# Tuning a minibinder against a bacterial STAS domain

This site, on a bacterial STAS domain-containing protein, posed a mixed chemical problem: helical isoleucines, leucines and a tryptophan lay among serines, asparagines and positively charged residues. A 65-residue minibinder had to cover the greasy surface while accommodating its polar neighbors. All structures and outcomes here are predictions, with no measured affinities behind them.

Target sequence: MEIKEEPDYKVYYETETATIHFEGTVRLIGANAYVHFTELLDKVLTLESTFPLTADQKPLITVDLKQLNSLNSSGITTLAKFVIKVNQKGNIEMVVQGSKQVSWQKRSLINLKRLMPRLQLEWEE

Starting binder: MRKPRDMTERQKRRFRAELREDPEFVRETREVVEKDTGRPVSDEDAIEVIVWIAQPANPDYADEQ

Here is the predicted structure of the unmutated complex.
């Protein structure tokens, strides 16, 4: 399932693993620039019943950022809003997958735990 | 390509102004941080949490367009 494909980036949802993949460079500008990302993220949450389960029998959603080289501040707020929504549902666990080779990710992703303390980070070397 | 850098003070001021235009997001942030810390959190404190999360992810002056 795929929401958007542009010359500089791709965002798509992999149903079997309940993983949202972000790839490339996302630097959208403007008040409505991220509405399609928000719609994809909201749609994915409606599919909670299809998510794989953790050992504790809780649905697990994964956000894969390993191939996301750049994301502007509006993009980060869109991700932050999604993290808040997942936390507010209460029953969904979350993994964010990042790359240690991408400097902004090393410095920013740990701070998402301020919005969801149980959020898990997985790092690619 | 340029290396990522933290937001400048000018970029942070612009970003805070944008966040103030989204009061639902600020409120939701405030509420989850209050739940986590067990202490009252102001709207301005919630804005600073968001700034802290976002400041490393703006490597270019994209807001100069």
């Amino acid at each position: 399932m795929e929401i958007k494909e542009e010359p500089d980036y791709k965002v798509y949802y992999e149903t079997e693993t309940a993983t949202i993949h972000f790839e490339g460079t996302v630097r959208l500008i403007g008040a409505n620039a991220y509405v399609h990302f928000t719609e994809l993220l909201d749609k994915v949450l409606t599919l909670e019943s299809t998510f794989p389960l953790t050992a504790d029998q809780k649905p697990l959603i994964t956000v894969d950022l390993k191939q996301l080289n750049s994301l502007n501040s509006s993009g980060i707020t869109t991700l932050a809003k999604f993290v808040i929504k997942v936390n507010q549902k209460g029953n969904i666990e979350m993994v964010v997958q990042g790359s240690k080779q991408v400097s902004w990710q090393k410095r920013s992703l740990i701070n998402l735990k301020r919005l969801m303390p149980r959020l898990q980070l997985e790092w690619e070397e | 390509m340029r290396k990522p850098r933290d937001m400048t003070e000018r970029q942070k001021r612009r970003f805070r102004a944008e966040l103030r235009e989204d009061p639902e997001f600020v409120r939701e942030t405030r509420e989850v941080v209050e739940k986590d810390t067990g202490r009252p959190v102001s709207d301005e404190d919630a804005i600073e949490v968001i700034v802290w999360i976002a400041q490393p992810a703006n490597p270019d002056y994209a807001d100069e367009q």

Each variant was compared with the parent sequence, meaning the best design up to that point. Swaps always refer to binder residues.

## Trp52 to Asn

Trp52, in the binder's third helix, lay against target Asn111 and hydrogen-bonded to it. The swap was predicted to boost binding and was kept. Asn52 made a backbone hydrogen bond with Asn111, while binder Ile53 reached target Leu112. Removing the bulky ring may have let the helix settle closer.

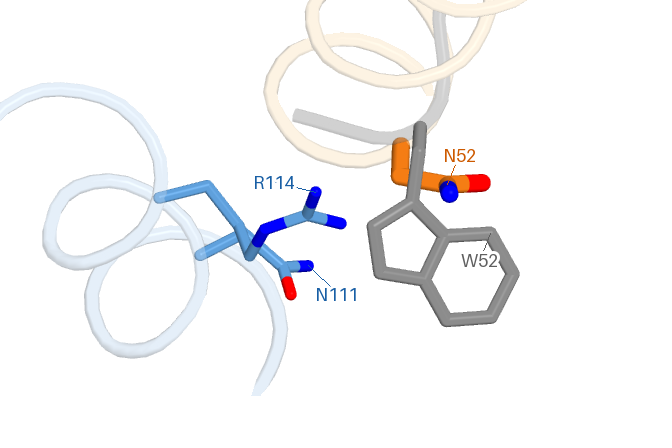
Trp52 to Asn beside target Asn111 and Arg114, with the old side chain gray, the new one orange and target residues blue. Dashes in these pictures mark polar contacts in a single prediction; the description keeps to bonds found in a majority of the models.

## Asp22 to Trp, Val49 to Trp

Loop residue Asp22 formed a salt bridge with target Lys81, and helical Val49 rested against target Arg114. The calculation strongly disfavored this pair. No reliable complex emerged; lost charge pairing or excess bulk could have been responsible.

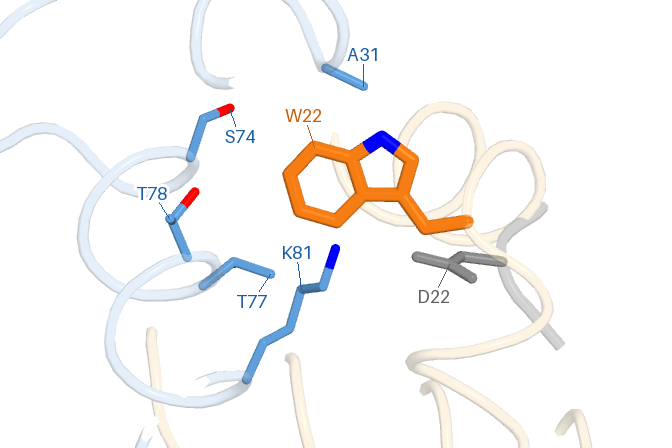
Asp22 to Trp near target Thr77, Thr78 and Lys81.

## Val32 to Phe, Asp36 to His, Asn52 to Tyr, Ala57 to Leu

In the second helix, Val32 touched target Ile84 and Gln88, and Asp36 touched target Pro117. Asn52 bonded to target Asn111, and Ala57 met target Ile76 and Trp104. This variant was far inferior by the score, and its placement was uncertain. Every swap added bulk, suggesting crowding.

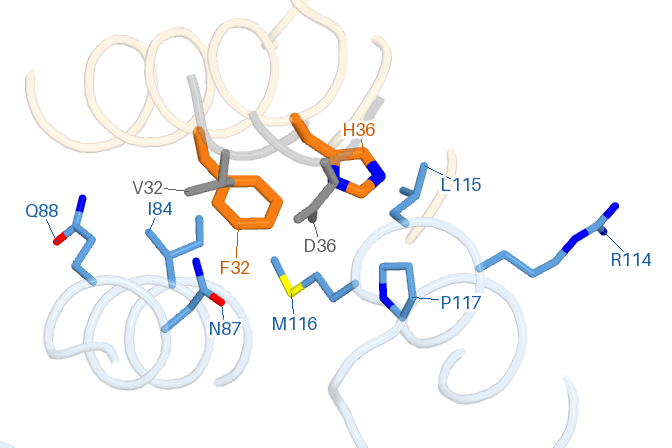
Val32 to Phe and Asp36 to His near target Ile84, Gln88 and Pro117.

## Ile50 to Ser

Ile50, in the third helix, leaned on target Leu115. Predicted binding fell sharply with this single swap, leaving no dependable pose. Small, polar serine probably could not replace the hydrophobic support, whether against the target or within the binder.

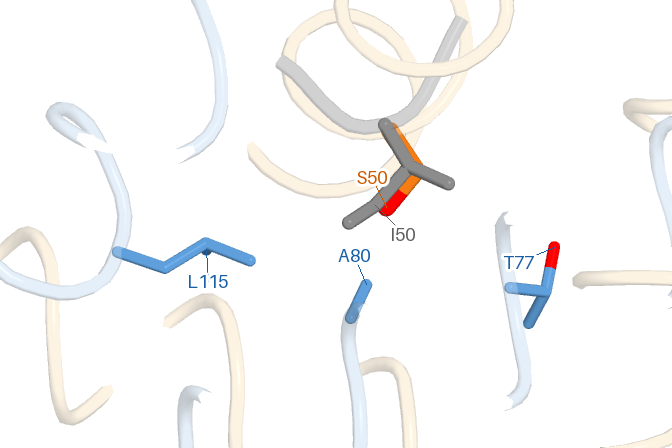
Ile50 to Ser near target Thr77, Ala80 and Leu115.

## Phe15 to Gln, Phe25 to Ile, Glu28 to Gln, Asp36 to Glu

Phe15, in the first helix, covered target Ser73 and Thr77, and Phe25 covered target Thr77, Lys81 and Ile84. Glu28 grazed target Ile84 and Gln88, while Asp36 met target Pro117. The combination was computed to be highly unfavorable. Gln15 hydrogen-bonded to Ser73 and Thr77, but the binder shifted, separating its Ile50 from target Leu115 and its Asn52 from target Asn111. Losing both aromatic rings may have unseated it.

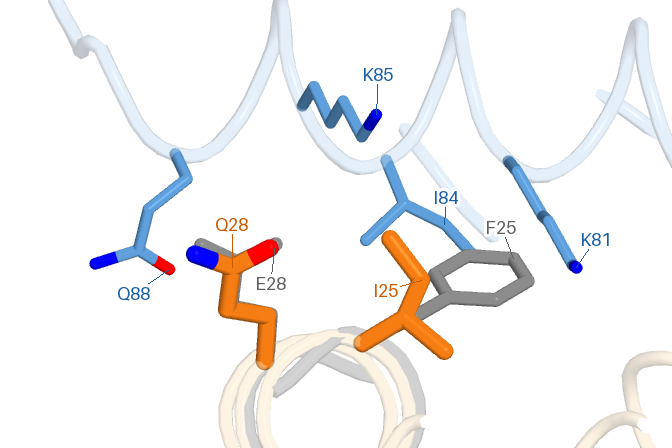
Phe25 to Ile and Glu28 to Gln near target Lys81, Ile84 and Gln88, with the old binder overlaid on the new pose.

## Pro59 to Leu

Pro59, in the loop after the third helix, had no consistent target partner. The score was essentially unchanged, so the parent sequence stayed. Leucine reached target Asn72, but that polar neighbor apparently offered it little.

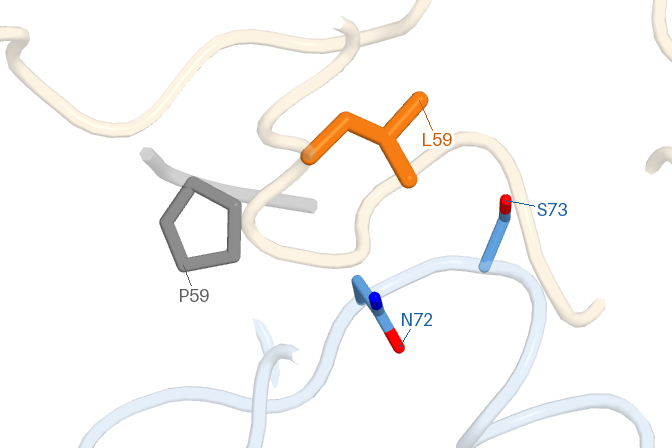
Pro59 to Leu near target Asn72 and Ser73, with the old binder overlaid on the new pose.

## Asp6 to Thr, Ala57 to Val

Both sat in loops: Asp6 paired with the charge of target Arg107, and Ala57 touched target Ile76 and Trp104. The variant was predicted to bind more tightly and became the parent sequence. Thr6 gave up the salt bridge, while Val57 added target Asn72 and Ser73 to alanine's contacts. Binder Asn58 gained hydrogen bonds to target Ser70 and the backbone of target Leu71 and Ser73. Valine plausibly seated the loop better, although neither swap was tested alone.

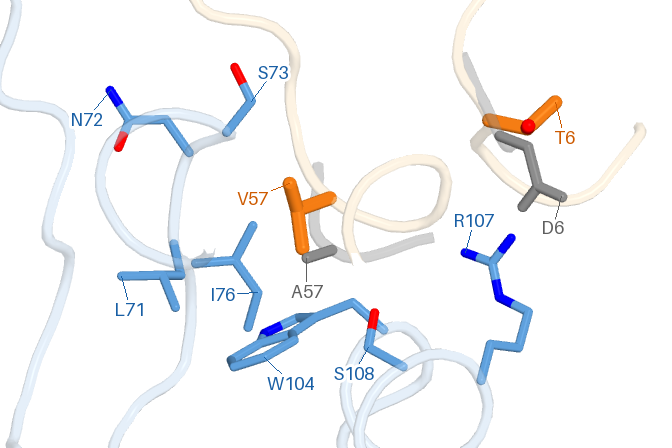
Ala57 to Val and Asp6 to Thr near target Ile76, Trp104 and Arg107.

## Ala54 to Gly

Ala54, in the third helix, only brushed target Ile76. Glycine was predicted to diminish binding greatly. The pose moved, and binder Ile53 lost its backbone hydrogen bond to target Ser108. Glycine's flexibility may have loosened the helix.

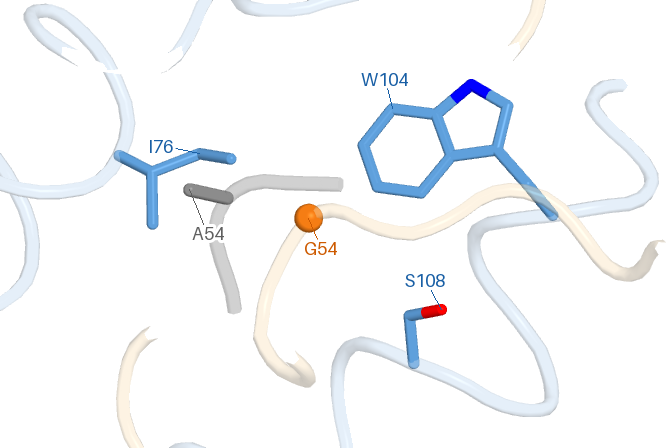
Ala54 to Gly near target Ile76, Trp104 and Ser108, with the old binder overlaid on the new pose.

## Phe15 to Leu, Ile50 to Lys, Val57 to Thr, Asn58 to Glu

On the target, Phe15 touched Ser73, Ile50 touched Leu115, Val57 contacted Ile76, Trp104 and nearby residues, and Asn58 bonded to Ser70, Leu71 and Ser73. The set was heavily disfavored by the calculation. Glu58 gained a salt bridge with target Arg27, but Leu15 made only slight contact and Lys50 none that persisted. As with serine, losing the hydrophobic residue at position 50 was a likely contributor.

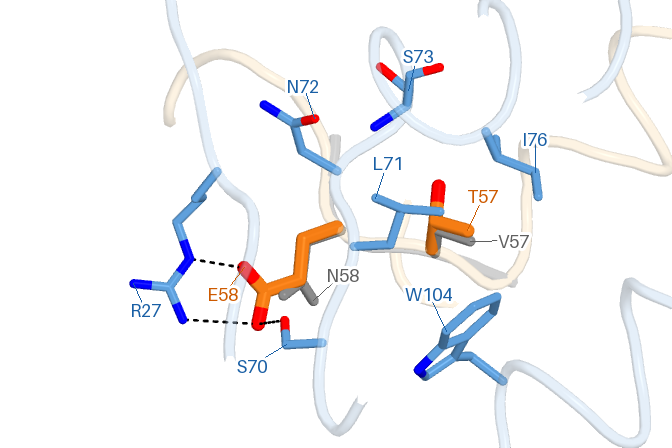
Val57 to Thr and Asn58 to Glu near target Arg27, Ser73 and Ile76.

## Pro56 to Tyr

Loop residue Pro56 nestled against target Trp104, Arg107 and Ser108. Predicted binding hardly moved, and the swap was not retained. Tyrosine kept Trp104 and Arg107, suggesting room for a ring but little reward.

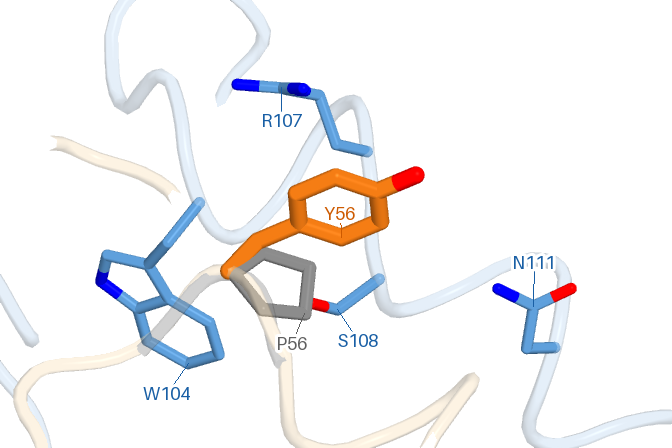
Pro56 to Tyr near target Trp104, Arg107 and Ser108.

## Asn52 to Asp

Asn52 shared a backbone hydrogen bond with target Asn111. The variant scored about level with the parent sequence, which remained. Aspartate kept that bond and added a salt bridge to target Arg114, whose benefit may have been offset by stripping water from the charges.

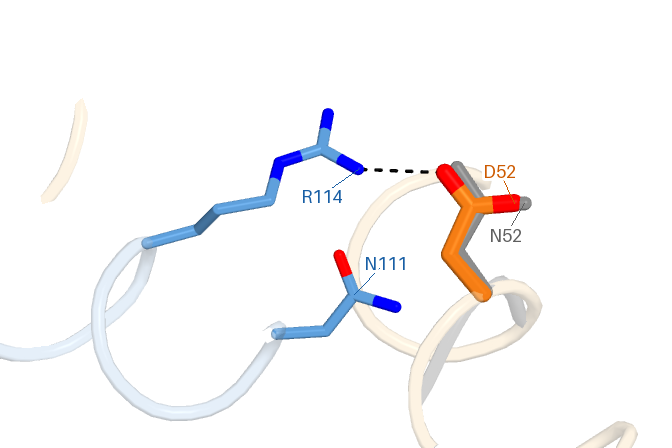
Asn52 to Asp beside target Asn111 and Arg114.

## Arg5 to Phe, Phe15 to Tyr, Ile53 to Glu, Asp60 to Glu

Arg5 made a backbone hydrogen bond with target Arg107, and Phe15 touched target Ser73. Ile53 fitted among target Ile76, Asn111, Leu112 and Leu115, while Asp60 hydrogen-bonded to target Asn72, Ser73 and Ser74. The result was far inferior by the score, with no trustworthy docking. Placing a charge in the greasy pocket around position 53 was one plausible cause.

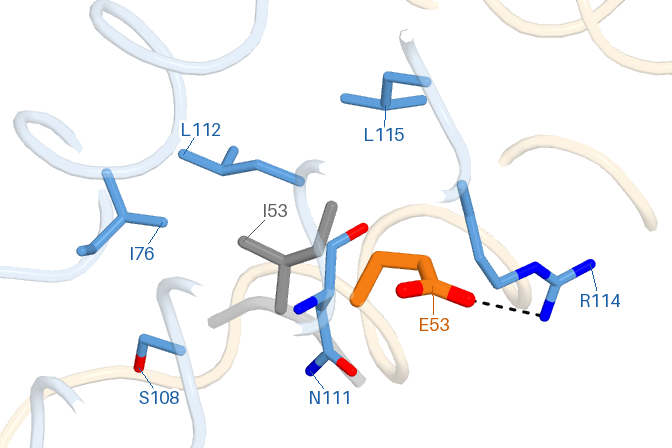
Ile53 to Glu among target Ile76, Leu112 and Leu115.

## Met1 to Asn, Pro4 to Asn, Pro56 to Tyr, Asn58 to Ile

Among these loop residues, Met1 had no lasting contact and Pro4 skimmed target Arg107. Pro56 touched target Trp104, Arg107 and Ser108, and Asn58 bonded to target Ser70, Leu71 and Ser73. The calculation favored this variant, and all four swaps were carried forward. Ile58 lay against target Arg27 and Asn72, retaining the backbone bond to Ser73. Tyr56 kept proline's partners, and the new asparagines scarcely engaged the target. Since Tyr56 alone had been neutral, Ile58 was a plausible contributor, though it was never isolated.

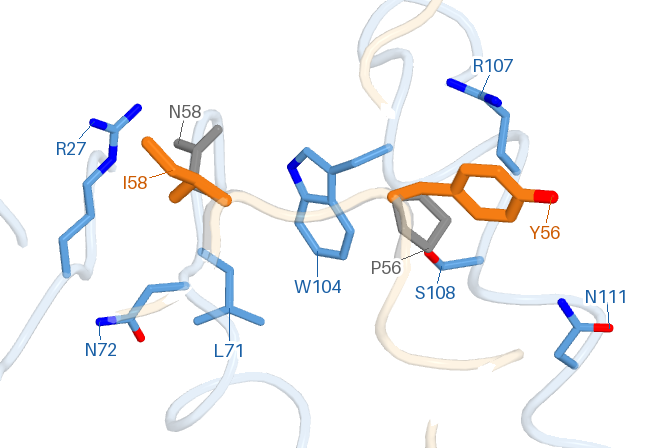
Asn58 to Ile and Pro56 to Tyr near target Arg27, Asn72, Trp104 and Arg107.

## Asp22 to Gln, Ala54 to Trp

Asp22 held its salt bridge to target Lys81, and Ala54 lightly touched target Ile76. This variant was predicted to bind much more weakly. Gln22 kept a hydrogen bond to Lys81, and Trp54 reached target Ile76, Leu79, Ala80 and Leu112, but binder Thr6 and Asp36 lost target contacts. The large ring may have acted as a wedge, and the lost charge may also have mattered.

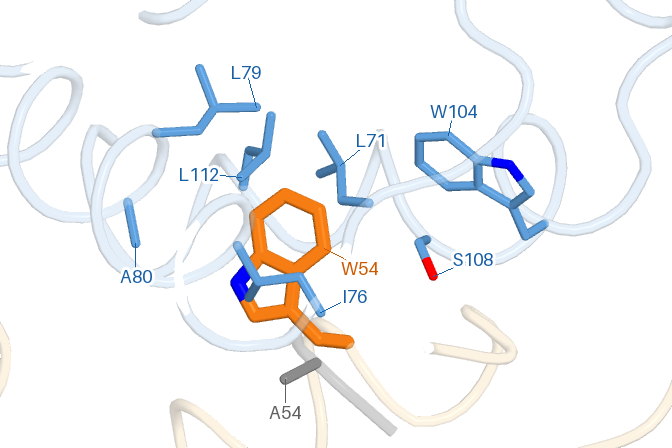
Ala54 to Trp among target Ile76, Leu79, Ala80 and Leu112.

## Met7 to Leu, Phe25 to Asp, Ile53 to Phe, Pro59 to Ala

Met7 and Pro59 were marginal neighbors of target Ser73. Phe25 spanned target Thr77, Lys81 and Ile84, and Ile53 occupied the target's Ile76, Leu112 and Leu115 pocket. Together the swaps were computed to be very unfavorable, yielding no convincing pose. Asp25 removed a hydrophobic face, and Phe53 may have been the wrong shape for the pocket.

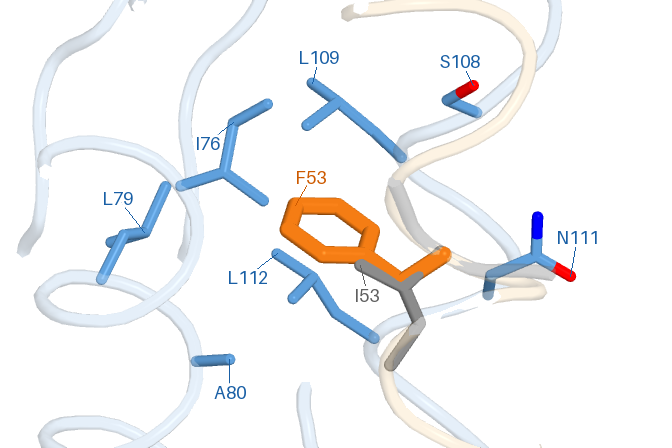
Ile53 to Phe near target Ile76, Leu109 and Leu112.

## Asn4 to Trp, Ala54 to Leu

Asn4 was in glancing contact with target Arg107, as was Ala54 with target Ile76. The pair was predicted to diminish binding substantially. Trp4 met target Ser103 and Arg107, and Leu54 pressed on Ile76, but binder Arg5 and Thr6 lost their hydrogen bonds to Arg107. Either larger side chain could have disturbed the fit.

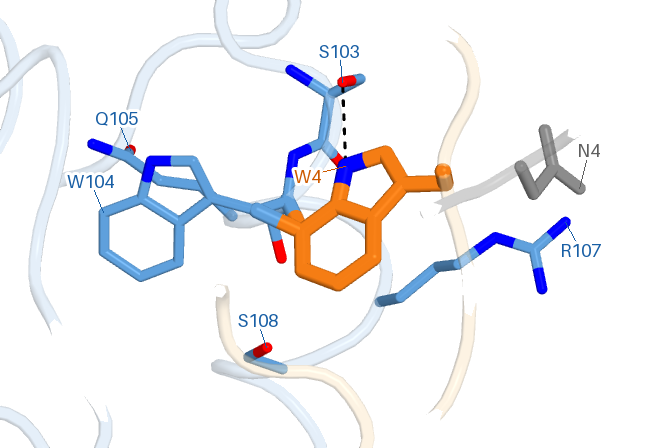
Asn4 to Trp near target Ser103, Trp104 and Arg107.

## The final design and what this target wants

The best design carried Asn1, Asn4, Thr6, Asn52, Tyr56, Val57 and Ile58. It was far superior to the start by the score, with a confidently predicted interface.

Final binder: NRKNRTMTERQKRRFRAELREDPEFVRETREVVEKDTGRPVSDEDAIEVIVNIAQYVIPDYADEQ

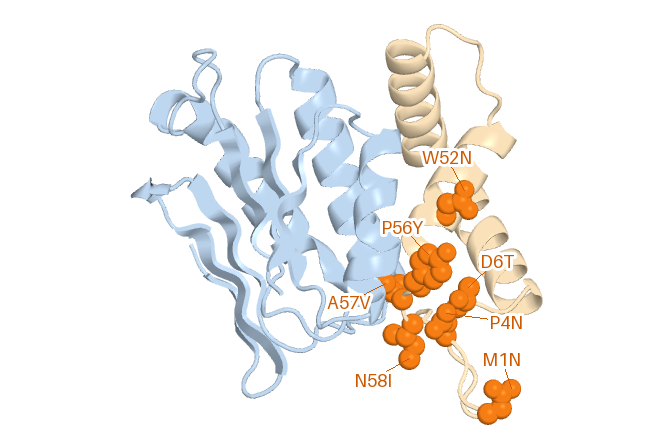
The final complex, with the target pale blue, the binder pale orange and side chains differing from the start as orange spheres.

The predictions favored a closely fitted hydrophobic center: binder Ile50 on target Leu115, Ile53 among target Ile76, Leu112 and Leu115, and Val57 against target Ile76 and Trp104. Binder Phe15 and Phe25 covered the helix running from target Ser73 to Ile84. Alanine was preferred at binder position 54, and a small polar residue at 52.

Around the rim, the favored design paired binder Asp22 with target Lys81, Asp60 with target Asn72 through Ser74, and Arg5 and Thr6 with target Arg107, while Ile58 lay against target Arg27. Binder positions 56 and 59 tolerated larger side chains.

The clearest swaps to avoid, by the calculation, were serine at binder position 50 and glycine at 54. Bulk at 54 and replacements of Phe15, Phe25, Asp22 or Ile53 were disfavored too, though only tested in combinations. Extra contacts or salt bridges did not by themselves ensure tighter predicted binding.